# Mutating a minibinder against ribosomal RNA large subunit methyltransferase H

The target is ribosomal RNA large subunit methyltransferase H from Alphaproteobacteria.

Target sequence: MKYNIYAIGNMRRSPEAEIFLKYSKRIKNIEFFEYVSNFDEKNKKINDESKKLLSMIKNNGKKILLDEKGKILSSFEFSKLISDWRNHGHNIINFLIGGADGVNENISKNVDLTISLSNMTFPHMIARIVLVEQIYRSETIINNHPYHKI

Starting binder: DEEEVEIVFSSIEEAMELYFAVAAAATEGGLDYLIRFKTFEDDDGEQRYSVIFPASFLPLLEQ

All structures and binding effects here are computed predictions, not measurements.

## E to D at position 17, L to M at 34, R to K at 36, F to E at 37

Q: The binder's helical E17 forms a salt bridge with target R13. On its second strand, L34 packs against target F33 and M56, R36 pairs with target E31, and F37 contacts target L21 and F32. True or false: these mutations favor predicted binding.

A: False, they disfavor it, and the starting design stays. The candidate has no reliable pose. Putting a charge on a hydrophobic patch at position 37 is a plausible cause, though the mutations are not separated.

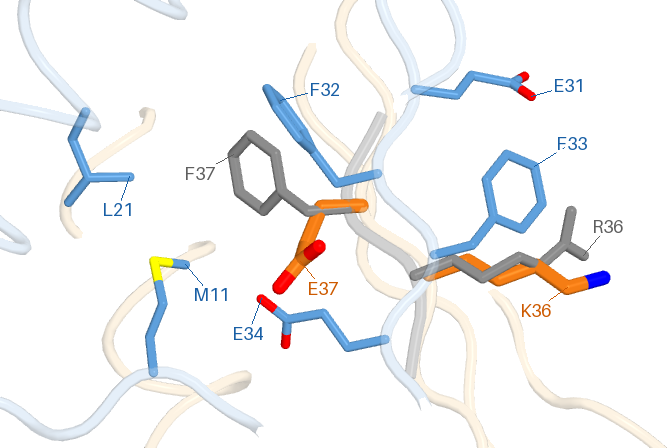
F to E at 37 and R to K at 36 near target L21, E31, F32 and F33, with old side chains gray, new ones orange and target residues blue. Only one of the repeated predictions is pictured each time, with dashes for its possible hydrogen bonds; the text counts only contacts that most of the models share.

## Y to D at position 33, F to Y at 37

Q: Binder Y33 hydrogen-bonds to target N10 and lies against V36, while binder F37 rests on target L21 and F32. Does predicted binding go down after these mutations?

A: Yes, and both are dropped. The model cannot place this candidate with confidence. Losing the ring at 33 or adding a hydroxyl at 37 could be responsible.

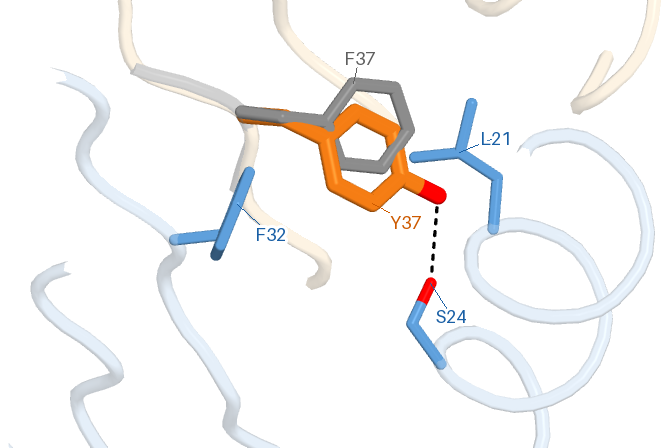
F to Y at 37 beside target L21, S24 and F32.

## D to Q at position 1

Q: D1, at the binder's tip, makes no lasting contact with the target. Does replacing it cost any predicted binding?

A: No, binding holds about level, probably because glutamine makes no lasting contact either. The starting design remains the best so far.

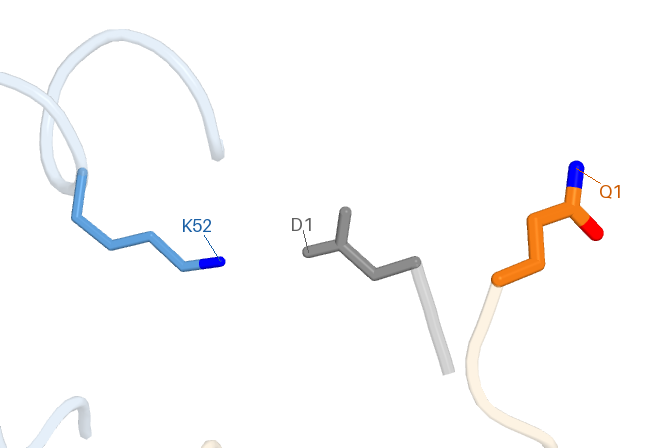
D to Q at 1, shown with target K52.

## E to D at position 41

Q: Binder E41, on the second strand, packs against target K28 and forms a salt bridge with it. Does shortening it help or hurt predicted binding?

A: It helps, making this the best design so far. D41 keeps the salt bridge, while binder Q47 gains contact with target K25, and binder I12 with target K22. The shorter acid may let neighboring parts settle closer.

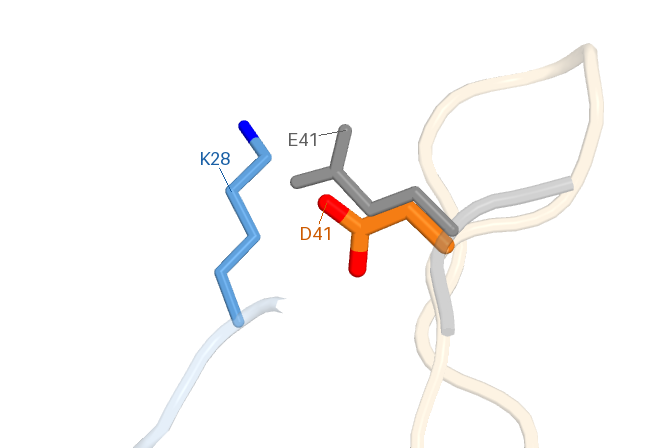
E to D at 41 beside target K28.

## F to W at position 37

Q: Binder F37 contacts target L21 and pairs backbones with target F32. True or false: a larger ring improves predicted binding over the best design so far.

A: False, it is about unchanged, so F37 stays. Tryptophan reaches target F20, L21, S24 and F32, but contacts along the binder's helix shift, perhaps offsetting the gain.

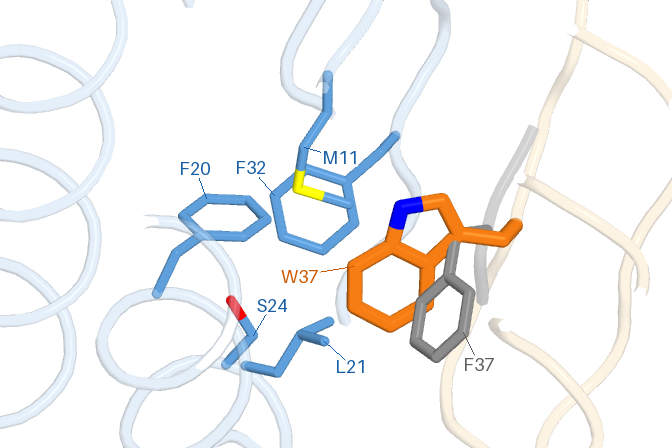
F to W at 37 among target M11, F20, L21, S24 and F32.

## Y to V at position 19, I to R at 35

Q: The binder's helical Y19 packs against target M11 and F32 and hydrogen-bonds to target E34, whose backbone pairs with binder I35. Does predicted binding fall with these mutations?

A: Yes, and neither is kept. R35 adds a salt bridge to target E34, but V19 only grazes target M11. The new charge pair apparently cannot make up for the missing tyrosine.

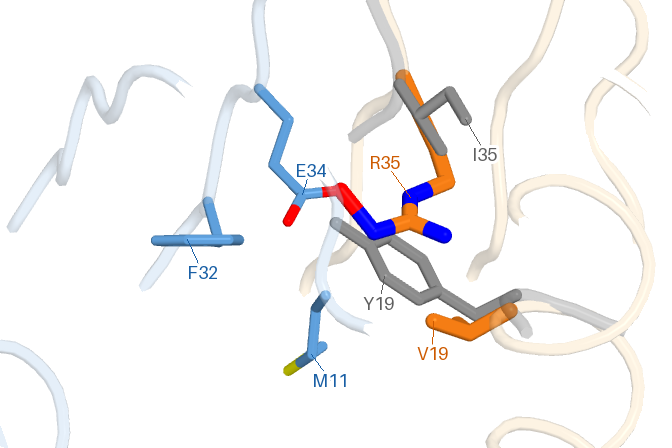
I to R at 35 and Y to V at 19 near target M11, F32 and E34.

## L to E at position 34

Q: Binder L34 sits against target F33 and M56. Does an acid here cost any predicted binding?

A: Yes, a great deal, so leucine stays. No dependable pose emerges, likely because a carboxylate is poorly suited to these nonpolar neighbors.

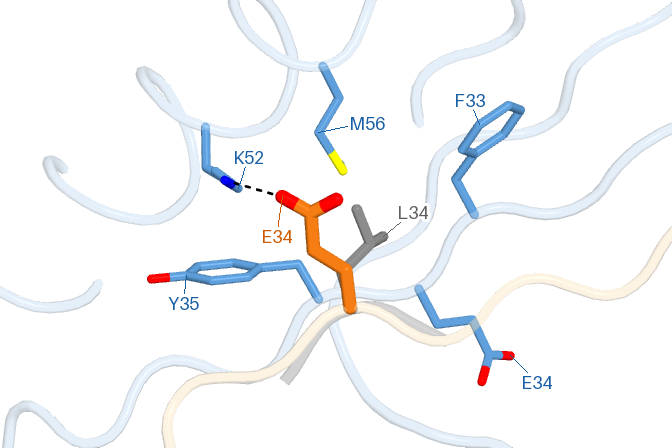
L to E at 34 near target F33, E34, Y35, K52 and M56.

## L to R at position 34

Q: Does a positive charge in place of the same leucine, against target F33 and M56, help or hurt predicted binding?

A: It hurts badly and is discarded. Arginine still touches target M56 but loses F33. Since both charges fare poorly, the site appears to want a hydrophobic side chain.

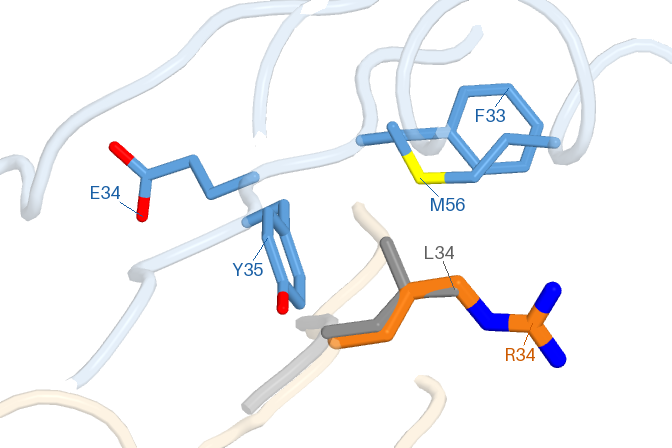
L to R at 34 near target F33, E34, Y35 and M56.

## A to L at position 23, T to G at 27, F to Q at 40, D to E at 41

Q: On the binder's helix, A23 brushes target N10 and M11, and T27 hydrogen-bonds to N10. Binder F40 grazes target K28, with which binder D41 forms a salt bridge. True or false: this set favors predicted binding.

A: False, it strongly disfavors it, and none is kept. E41 retains the salt bridge, but G27 loses target N10. Glycine may also loosen the helix, and the set undoes the helpful shortening at 41, so the blame is unclear.

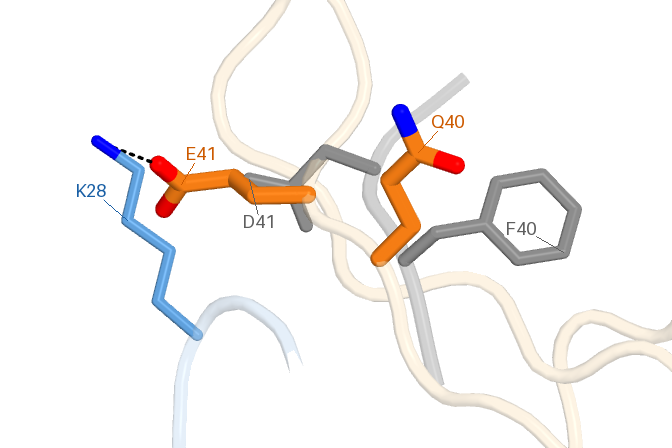
D to E at 41 and F to Q at 40 beside target K28.

## F to M at position 37

Q: Binder F37 rests on target L21 and pairs backbones with target F32. Does methionine lower predicted binding?

A: Yes, so F37 remains. M37 keeps the backbone pairing and touches target F32 but loses L21. With tryptophan tolerated, a broad nonpolar ring seems to fill this site better than a flexible chain.

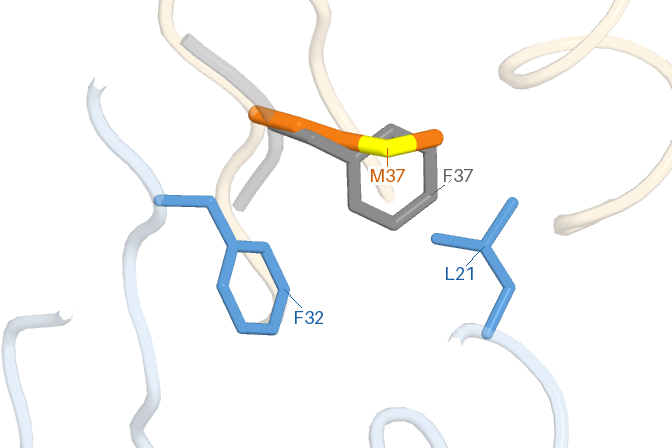
F to M at 37 beside target L21 and F32.

## T to S at position 27, R to M at 36

Q: Binder T27 hydrogen-bonds to target N10, while binder R36 lies on target F33 and forms a salt bridge with E31. Do these mutations cost any predicted binding?

A: Yes, and the pair is set aside. M36 still covers target F33 but cannot pair with E31, and S27 only skims target N10. Either lost polar contact could matter.

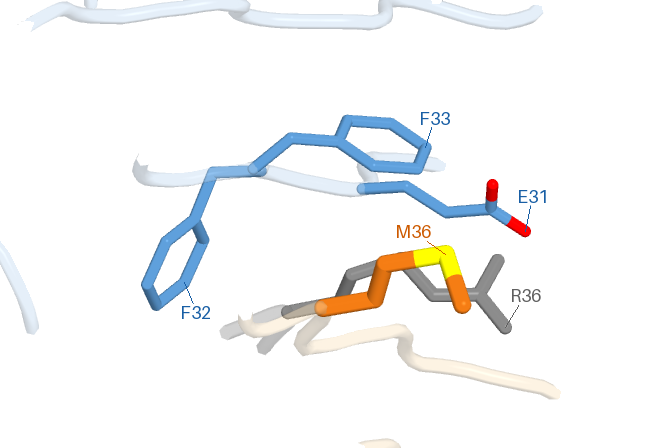
R to M at 36 near target E31, F32 and F33.

## E to L at position 13, Y to F at 33, I to S at 35, K to F at 38

Q: Binder E13 grazes target K22, and binder Y33 contacts target N10 and V36. Binder I35 pairs backbones with target E34, and binder K38 lies against target E31. Do the mutations help or hurt predicted binding?

A: They hurt greatly and are dropped. The pose is too uncertain to assign a cause, though F33 lacks tyrosine's hydrogen-bonding hydroxyl and serine may weaken the binder's strand.

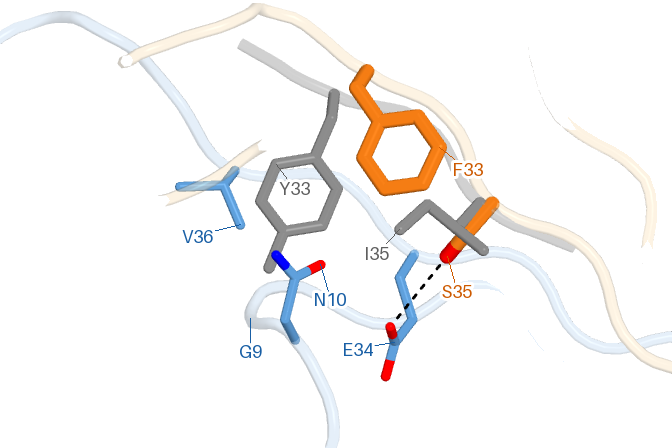
Y to F at 33 and I to S at 35 near target G9, N10, E34 and V36.

## A to K at position 24, L to R at 31, I to F at 35, F to L at 40

Q: In the binder, A24 has no stable target contact, L31 brushes target V36 and N38, I35 pairs backbones with target E34, and F40 grazes target K28. True or false: these mutations favor predicted binding.

A: False, they sharply disfavor it, and none carries forward. The mutated positions make much the same contacts, which leaves the drop unexplained.

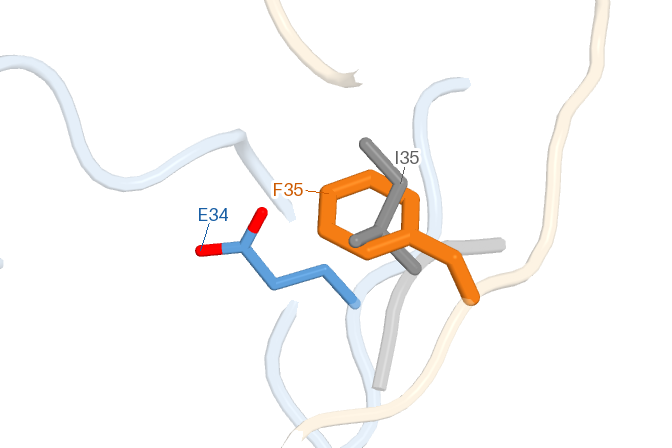
I to F at 35 beside target E34.

## E to D at position 17, Y to F at 49

Q: Binder E17 forms a salt bridge with target R13, and Y49, on the binder's third strand, packs against target K25. Does predicted binding go down after these mutations?

A: No, it goes up, giving a new best design so far. Both contacts survive, binder Y19 reaches target L21, and binder T39 gains a hydrogen bond to target S24 while losing one to the backbone of I27. Trimming may allow a snugger fit, but neither mutation can be credited alone.

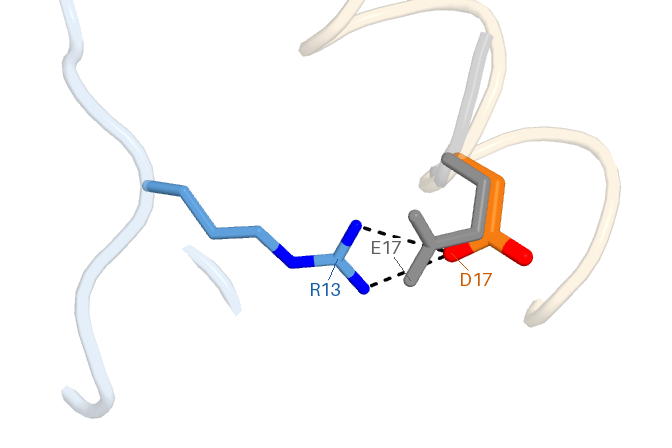
E to D at 17 beside target R13.

## D to L at position 32, F to I at 37

Q: D32, in a binder loop, touches target S37 and hydrogen-bonds to N38. Binder F37 packs against target L21 and F32. Do these mutations cost any predicted binding?

A: Yes, and neither is kept. L32 moves to target N10 and E34, and binder Y33 shifts too. I37 loses target L21, as methionine does, so both the rearrangement and the missing ring may contribute.

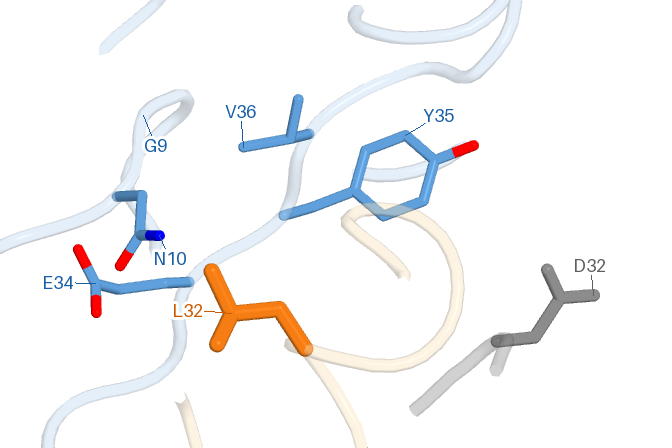
D to L at 32 near target G9, N10, E34, Y35 and V36, with the old binder overlaid on the new pose.

## D to P at position 32

Q: Binder D32 touches target S37 and hydrogen-bonds to N38. Does proline help or hurt predicted binding?

A: Neither, and D32 stays. Proline simply rests against target N38, which suggests the hydrogen bonds are dispensable.

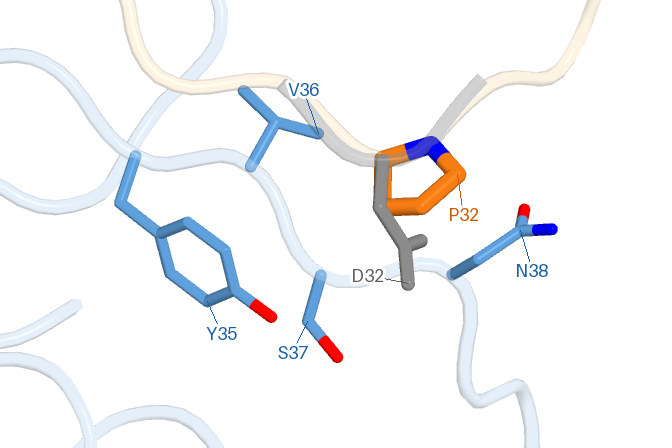
D to P at 32 near target Y35, V36, S37 and N38.

## E to D at position 13, T to S at 27, D to P at 32, I to L at 35

Q: Binder E13 grazes target K22, binder T27 and D32 hydrogen-bond to target N10 and N38 respectively, and binder I35 pairs backbones with target E34. True or false: this set favors predicted binding.

A: True, and all are kept. D13 forms a salt bridge with target K22, P32 and L34 of the binder reach target Y35, and L35 preserves the backbone pairing. These gains seem to outweigh the weaker contact between S27 and target N10. Proline alone is neutral, so the benefit probably involves the other mutations.

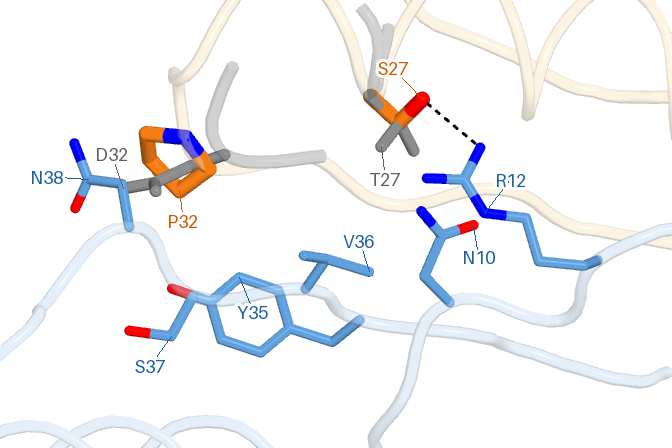
D to P at 32 and T to S at 27 near target N10, R12, Y35, V36, S37 and N38.

## What this target wants

That last candidate is the best overall, with far better predicted binding than the start.

Final binder: DEEEVEIVFSSIDEAMDLYFAVAAAASEGGLPYLLRFKTFDDDDGEQRFSVIFPASFLPLLEQ

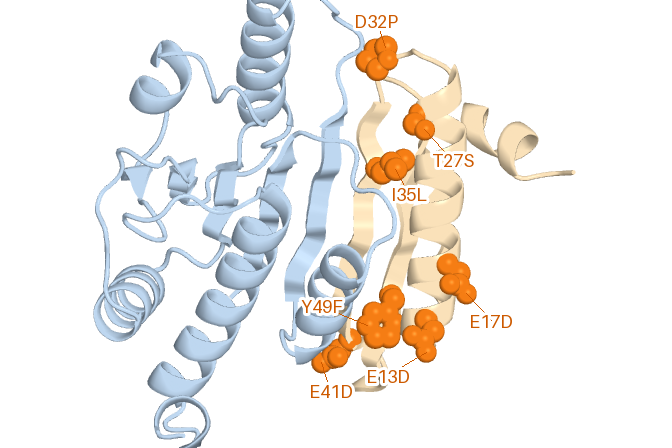
The whole final complex, with the target pale blue, the binder pale orange and side chains that differ from the start as orange spheres.

The predictions favor a binder strand that pairs its backbone, at positions 33, 35, 37 and 39, with the target strand from I30 to V36. The clearest side-chain preferences are leucine at 34, against target F33 and M56, and phenylalanine or tryptophan at 37, against target L21 and F32. Binder Y33 and R36 also look worth keeping, for target N10 and E31, though they are only changed alongside other residues.

On the binder's helix, I12, M16, Y19 and F20 supply bulky side chains that cover target M11 and the helix from A17 to K25. Around them, the predictions favor short acids at 13, 17 and 41, facing target K22, R13 and K28, with only 41 tested alone. They argue against either charge at 34 and losing the ring at 37, and less directly against shrinking Y19.